# An antibody Fv against a HicB-like antitoxin domain protein

The binder covered a stretch of β-strands, their acidic connecting loops and a neighbouring helical face on its target, a HicB-like antitoxin of toxin-antitoxin system domain-containing protein. All structures, gains, losses and ties here were computational estimates, not measurements.

Target: MRRQLTAIIEKEDDGYVSFCPEYDIASQGDTVEEAHKNLQEALELFFETASPQEIQSRYHGEIYITRMDVAFG

Starting Fv: VH: QVQLVQSGAEVKKPGASVKVSCKASGYTSTSDSIHWVRQAPGQGLEWMGRIKRNDGNTKYAPRLQDRVTMTRDTSTSTVYMELSSLRSEDTAVYYCARLENYQFFYWGQGTTVTVSS VL: DVVMTQSPLSLPVTLGQPASISCKSSQSRSPLAQSRFLNWFQQRPGQSPRRLIYWNSSLDSGVPDRFSGSGSGTDFTLKISRVEAEDVGVYYCMQDLLGRMTFGQGTRLEIK

In silico complex, binder last:
């Protein structure tokens, strides 16, 4: 079974941090690919080991990410 | 049950080197990082560096990078930390610590290294 | 380099009362990193350290729920709602970012 979740990845110093807003889980890596993979592994482990109550309580199910045009000088 | 078992206490003279081992047992994965952290008597925790067990990649604290070397032996699930050119201020308890998927964090029992003239 | 500064360095507490320990980072981080890689450790006398809190506010396995972590920006707090005799020891905050661990200097908790 597969489920699509959001990965937000940001450069930090000489590496990357990664974050899943739906479950408030974070990871990191030396490359974008590594940070993404490490986050996926952390999420998979969370689903394998967390109780149903913890999974439900961490869930933030309505996340929107979009771009906006902003006027500035 | 995951355990990190470290080698025994060492007494060294200034200028010598020390090599401390840390063996992971109860778990066979090598997708983790092993960190080394030391604690001088009455002092706080000082990070020394880390080694990724899957590829041997290392990162060292800048203060120690000229004197510390970390290596691994994947066949025995053991990592090593070697500190050269020892000084009296290197007297400390040396801990290995395992970090995997951020959710698992384990410490070894510590290895006392005494550097005395 | 990043410095993690704890206060107080010594914390005498009456048994059964709350305790609070502050940890401040010398460097602001990106929004995703800001509070997410902050950990708290307890070191009882004569023992190895033990992690209490990871991801700023998540309790590690087997840690009593009287411990809690919070914070934002560069300011973080560990709270113990009711101090018990077994809580005596030294508490460290630690940021684990991009393969580096940065520890605070420690806070010694004692029963007065």
């Amino acid at each position: 079974m597969r489920r699509q979740l959001t990965a937000i990845i940001e450069k930090e110093d000489d590496g990357y941090v990664s974050f899943c807003p739906e479950y408030d889980i974070a990871s990191q890596g030396d490359t974008v690919e590594e940070a993404h993979k490490n986050l996926q592994e952390a999420l998979e482990l969370f689903f394998e080991t967390a109780s149903p109550q913890e999974i439900q309580s961490r869930y933030h199910g309505e996340i929107y990410i979009t771009r906006m045009d902003v006027a500035f000088g | 049950q995951v355990q990190l078992v470290q080698s025994g206490a060492e007494v060294k003279k200034p200028g010598a080197s020390v090599k401390v081992s840390c063996k992971a047992s109860g778990y066979t994965s090598t997708s983790d990082s092993i960190h080394w952290v030391r604690q001088a008597p009455g002092q706080g925790l000082e990070w020394m560096g880390r080694i990724k067990r899957n590829d041997g990649n290392t990162k060292y604290a800048p203060r120690l990078q000229d004197r510390v070397t970390m290596t691994r032996d994947t066949s025995t699930s053991t990592v090593y930390m070697e500190l050269s050119s020892l000084r009296s201020e290197d007297t400390a308890v040396y801990y290995c610590a395992r970090l995997e998927n951020y959710q698992f964090f384990y410490w070894g029992q510590g290895t006392t290294v005494t550097v005395s003239s | 380099d990043v410095v993690m500064t704890q206060s107080p360095l010594s914390l005498p507490v009456t048994l059964g009362q709350p305790a609070s320990i502050s940890c401040k980072s010398s460097q602001s981080r990106s929004p995703l990193a800001q509070s997410r890689f902050l950990n708290w450790f307890q070191q009882r006398p004569g023992q190895s350290p033990r992690r209490l809190i990871y991801w700023n506010s998540s309790l590690d396995s087997g840690v009593p729920d009287r411990f809690s972590g919070s914070g934002s920006g560069t300011d973080f707090t560990l709270k113990i709602s009711r101090v018990e005799a077994e809580d005596v020891g030294v508490y460290y905050c630690m940021q684990d970012l991009l393969g580096r661990m940065t520890f605070g200097q420690g806070t010694r908790l004692e029963i007065k």

Binder residues carry a VH or VL label, and unlabelled residues belong to the target. Numbering is sequential along each chain.

## VL loops over the strands

The variant with leucine in place of VL Phe37 probably sank below the running best, the starting Fv, in predicted affinity. The phenylalanine, in CDR-L1, lay across strand residues Val17, Ala26, Ser27 and Gln28. The leucine variant could not be placed reliably, so I can only suggest that a branched side chain covered this patch less well than a flat ring.

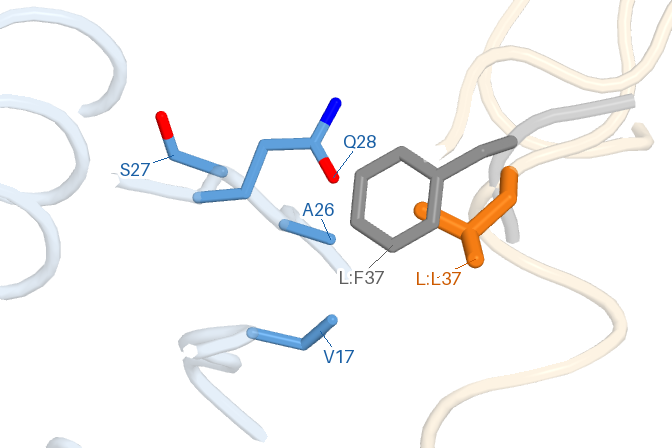
Leucine (orange) in place of VL Phe37 (gray), with target Val17, Ala26, Ser27 and Gln28 (blue). Dashes in these pictures mark polar contacts in a single prediction; the text counts only contacts that most of the models share.

In a word, the prediction for glutamine in place of VL Ser58 was neutral. Both side chains hydrogen-bonded to Arg58 from CDR-L2, so the longer one apparently just repeated the serine's job.

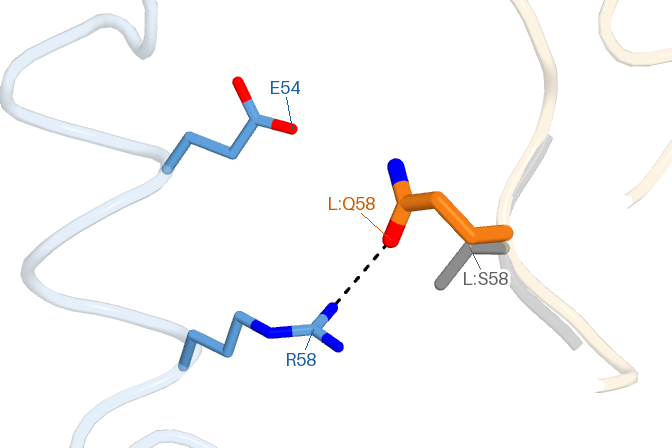
Glutamine in place of VL Ser58, with target Glu54 and Arg58.

Set against the running best, serine in place of VL Pro31 was indistinguishable in modelled binding. Either residue only grazed Glu10, and VL Ala33 lost its contact with Glu12 at no evident cost. CDR-L1 did not seem to need proline's rigidity here.

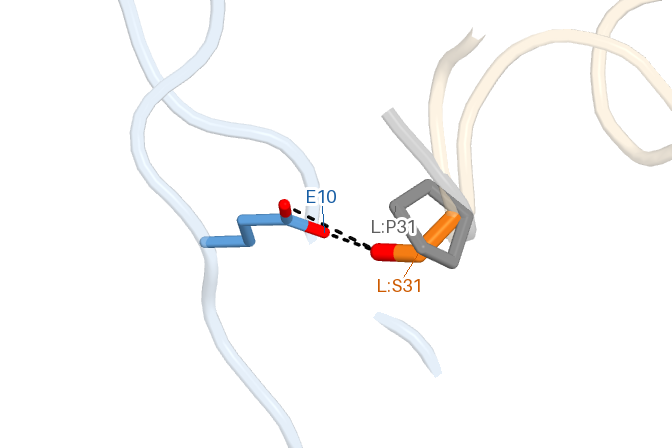
Serine in place of VL Pro31, with target Glu10.

## The helical face and the adjoining strand

Next came aspartate in place of VH Asn101, and predicted affinity was maintained. This CDR-H3 position traded contact with Leu45 for contact with Ala42, while bringing a negative charge near Glu41. Any repulsion was apparently mild or offset.

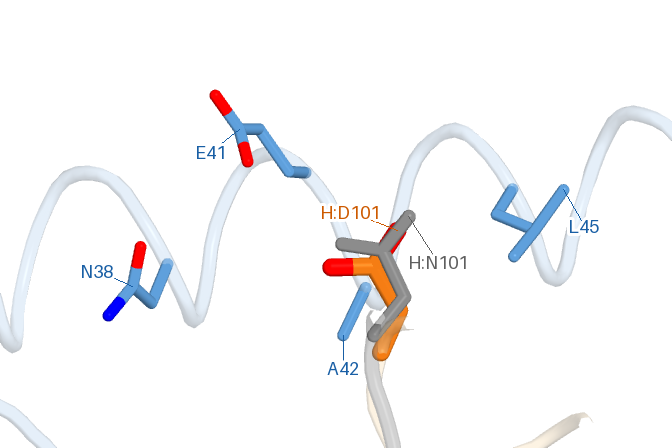
Aspartate in place of VH Asn101, with target Asn38, Glu41, Ala42 and Leu45.

With the running best as the baseline, tyrosine in place of VL Phe37 left computed affinity about unchanged. The ring still covered Val17, Ala26 and Ser27, and it gained a hydrogen bond to the Ser27 backbone. Its contact with Gln28 lapsed, as did nearby VL contacts with Ile9 and Glu12, perhaps cancelling any benefit.

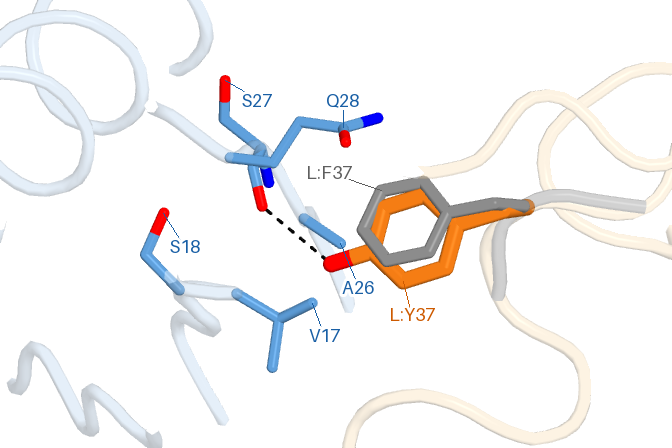
Tyrosine in place of VL Phe37, with target Val17, Ala26, Ser27 and Gln28.

Lysine in place of VH Asn101 was expected to come out level with the running best. It kept the Leu45 contact and leaned against Glu41 without forming a salt bridge, while VL Ala33 and VL Leu97 came away from Glu12. Neither charge had improved on asparagine.

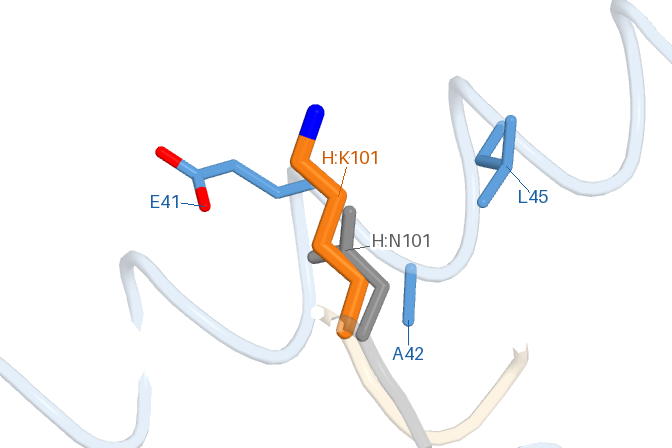
Lysine in place of VH Asn101, with target Glu41, Ala42 and Leu45.

The variant with arginine in place of VH Tyr102 probably stayed even with the running best in predicted affinity. Tyrosine had only brushed Gln28, whereas arginine rested on it and hydrogen-bonded to it. However, VL Leu32 lost Ile9 and Val17, and VL Ala33 lost Glu12, which may have balanced the gain. The starting Fv remained the running best.

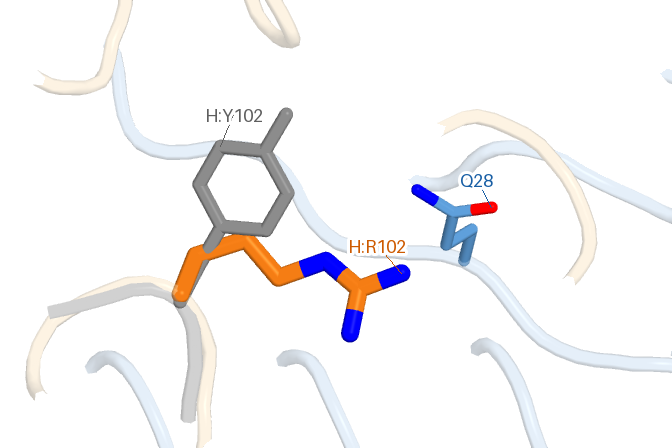
Arginine in place of VH Tyr102, with target Gln28.

## The acidic loops and the strand surface

My one-word summary of the prediction for glutamine in place of VL Leu97 was "better", and the substitution was carried forward. In CDR-L3, leucine had pressed a hydrocarbon side chain against charged Glu12. Glutamine instead hydrogen-bonded to Asp13, plausibly a better match for this acidic turn.

The wider interface shifted too. VH Arg50 and VH Lys59 gained salt bridges to Asp30, and VL Ser30 settled against Glu12. Meanwhile VL Arg29 lost its bridge to Asp13, and VL Leu32 and VL Ala33 shed some packing. The benefit may therefore have involved more than the new hydrogen bond.

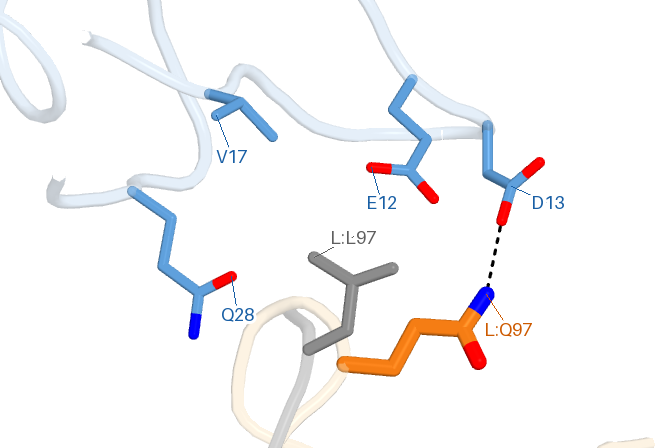
Glutamine in place of VL Leu97, with target Glu12, Asp13, Val17 and Gln28.

Against this new running best, aspartate in place of VL Phe37 was far inferior in modelled binding. It held none of the ring's contacts, and VL Asp96 lost its backbone hydrogen bond to Gln28. A short carboxylate, costly to strip of water, was presumably ill suited to Val17 and Ala26.

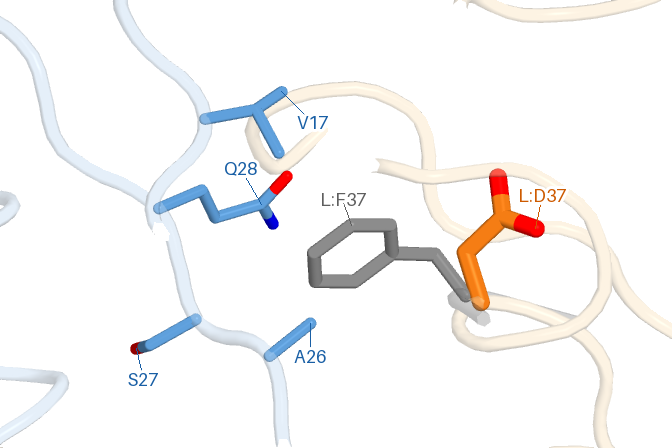
Aspartate in place of VL Phe37, with target Val17, Ala26, Ser27 and Gln28.

Histidine in place of VL Phe37 followed, and predicted affinity worsened sharply. The smaller, more polar ring reached Ala26, Ser27 and Gln28 but missed Val17. VL Ser30 let go of Glu12 and VH Lys59 of Asp30, although VL Trp55 gained a hydrogen bond to the Ala26 backbone. Aromaticity alone seemed insufficient.

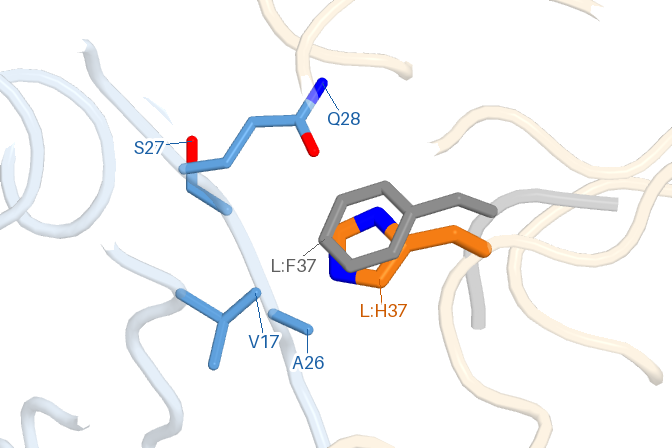
Histidine in place of VL Phe37, with target Val17, Ala26, Ser27 and Gln28.

Relative to the running best, aspartate in place of VH Asn57 kept computed affinity at baseline. The CDR-H2 asparagine had hardly met Asp30, and aspartate put a like charge beside it. VL Ser30 and VL Leu98 also lost contacts with Glu12. The position may have been peripheral enough to tolerate the charge.

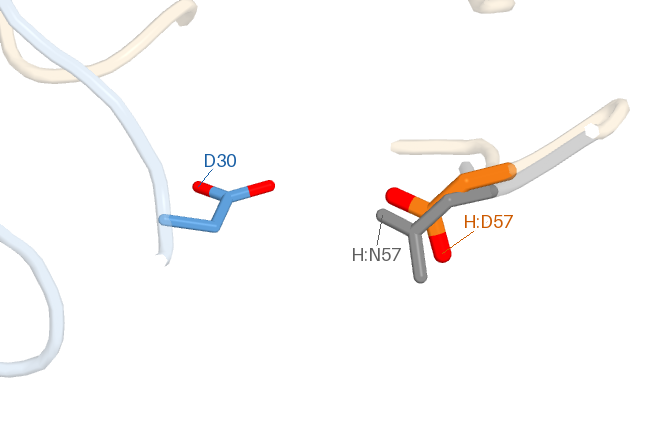
Aspartate in place of VH Asn57, with target Asp30.

Proline in place of VL Leu32 was expected to finish behind the running best. Leucine had nestled against Ile8, Ile9, Glu10 and Phe19, while proline made no lasting contact. Proline has less reach, lacks a backbone NH and restricts loop shape, any of which could have hurt beside a strand.

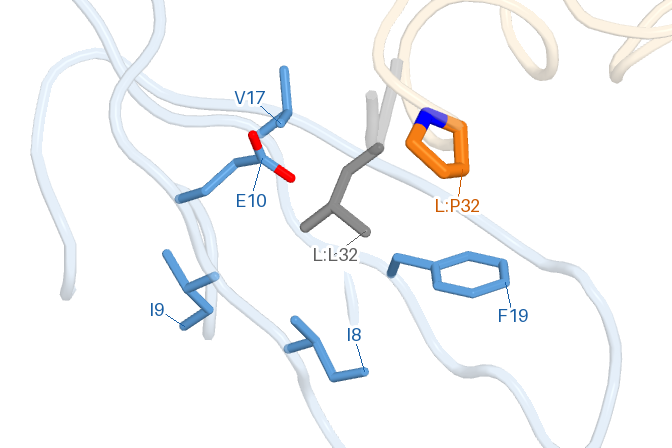
Proline in place of VL Leu32, with target Ile8, Ile9, Glu10 and Phe19.

The variant with threonine in place of VL Phe37 probably fell far below the running best in predicted affinity. No trustworthy bound structure emerged, so contacts could not explain the drop. My inference was that a small, β-branched residue could not span the patch from Val17 to Gln28.

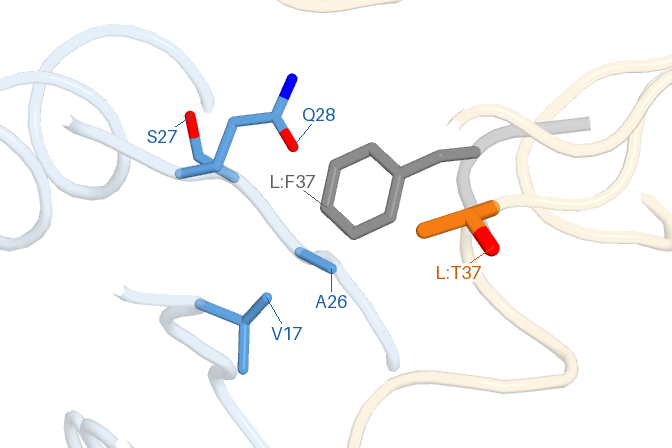
Threonine in place of VL Phe37, with target Val17, Ala26, Ser27 and Gln28.

## CDR-H3 and CDR-L1 around target Gln28

Put in a word, valine in place of VH Glu100 was predicted to be better, and it joined VL Gln97 in the running best. Neither side chain touched the target consistently, and VH Asn101 lost its contact with Leu45, so the contacts did not explain the gain. Removing a negative charge near an acidic target, or altering the shape of CDR-H3, might have helped.

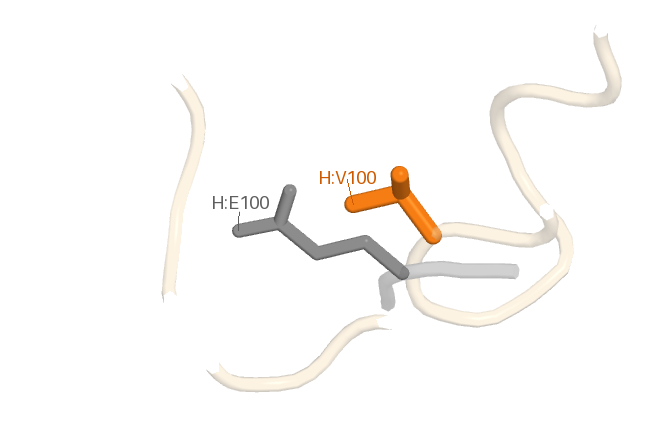
Valine in place of VH Glu100, with no target residue near enough to draw.

Compared with that running best, glutamine in place of VH Tyr102 was superior in modelled binding, and it too was kept. By this stage the tyrosine lay against Gln28 and hydrogen-bonded to it, whereas glutamine scarcely reached it. Next door, however, VH Asn101 gained hydrogen bonds to Ser27 and the Asn38 backbone. Losing the bulky ring may have let the loop seat differently, something the long arginine had not achieved in the earlier background.

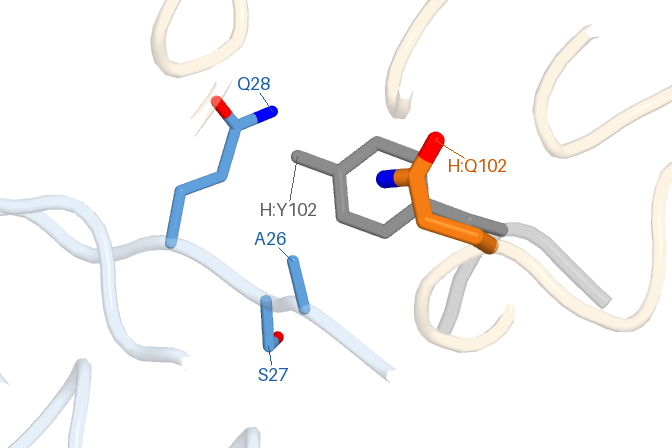
Glutamine in place of VH Tyr102, with target Ala26, Ser27 and Gln28.

Then came asparagine in place of VL Arg29, and predicted affinity worsened. Arginine had lain along Glu12, formed a salt bridge with it and hydrogen-bonded to Gln28. Asparagine kept none of this, presumably for lack of length and charge. Hydrogen bonds from VL Ser30 to Glu10 and from the VL Asp96 backbone to Gln28 also went, though VL Leu32 regained Val17.

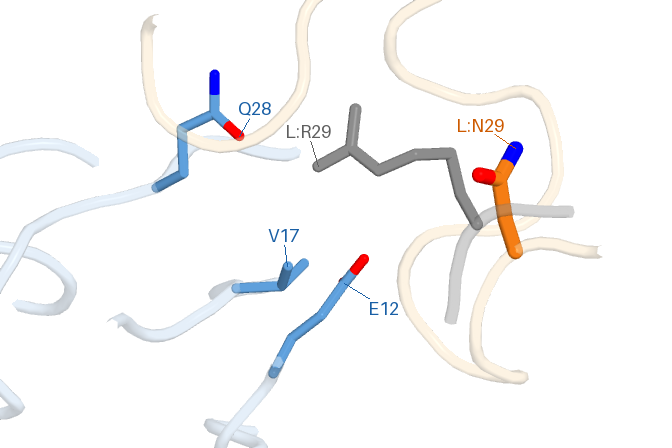
Asparagine in place of VL Arg29, with target Glu12, Val17 and Gln28.

Taking the running best as the baseline, methionine in place of VL Phe37 lowered computed affinity. Like histidine, it covered Ala26, Ser27 and Gln28 but not Val17. VL Arg29 lost its packing against Glu12 and its bond to Gln28, while VL Ser58 gained a hydrogen bond to Arg58. A flexible hydrophobic chain seemed only a partial stand-in for the ring.

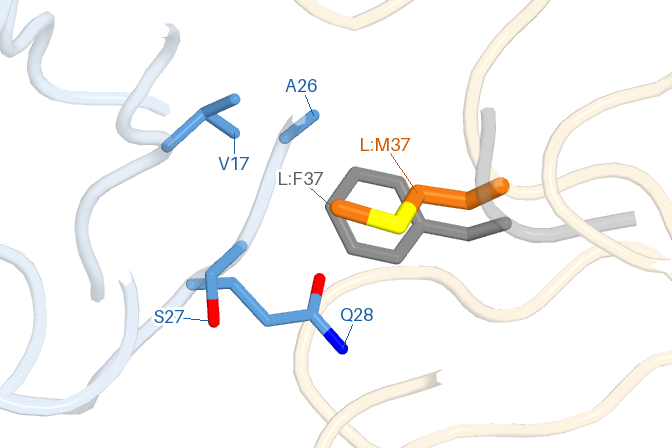
Methionine in place of VL Phe37, with target Val17, Ala26, Ser27 and Gln28.

## The whole interface

The best design overall combined glutamine in place of VL Leu97, valine in place of VH Glu100 and glutamine in place of VH Tyr102. Its predicted binding was far better than that of the starting Fv, and its interface was modelled with moderate confidence.

Final Fv: VH: QVQLVQSGAEVKKPGASVKVSCKASGYTSTSDSIHWVRQAPGQGLEWMGRIKRNDGNTKYAPRLQDRVTMTRDTSTSTVYMELSSLRSEDTAVYYCARLVNQQFFYWGQGTTVTVSS VL: DVVMTQSPLSLPVTLGQPASISCKSSQSRSPLAQSRFLNWFQQRPGQSPRRLIYWNSSLDSGVPDRFSGSGSGTDFTLKISRVEAEDVGVYYCMQDQLGRMTFGQGTRLEIK

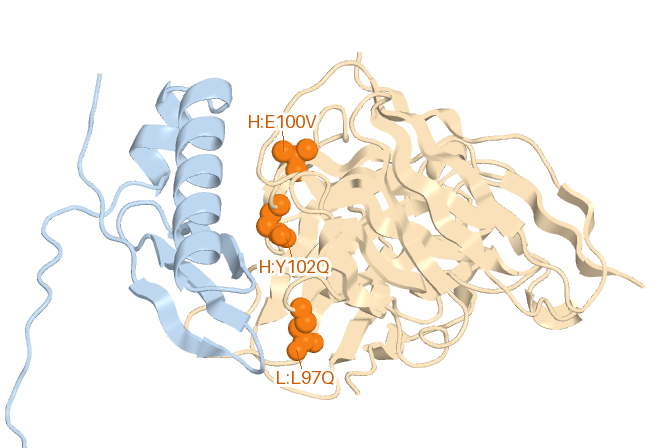
The final complex, with the target pale blue, the binder pale orange and the substituted side chains as orange spheres.

On the strands, the predictions favored a six-membered aromatic ring at VL 37, phenylalanine or tyrosine, reaching both Val17 and Ala26. They also favored leucine over proline at VL 32, against Ile8 and Phe19. Around Glu12 and Asp13 they preferred a long, positive arginine at VL 29 and a polar glutamine at VL 97, although the latter's hydrogen bond did not persist in the final model. VH Arg50, VH Lys52 and VH Lys59 paired with Asp30, and VH Gln103 and VH Phe104 covered Leu45, but none of these was varied.

In CDR-H3, the predictions favored uncharged valine at VH 100 and glutamine at VH 102. The substitutions tried at VL 31, VL 58, VH 57 and VH 101 made little difference. The ones to avoid were proline at VL 32, a short neutral residue at VL 29, aliphatic side chains at VL 37 and, above all, smaller polar or charged ones at that same position.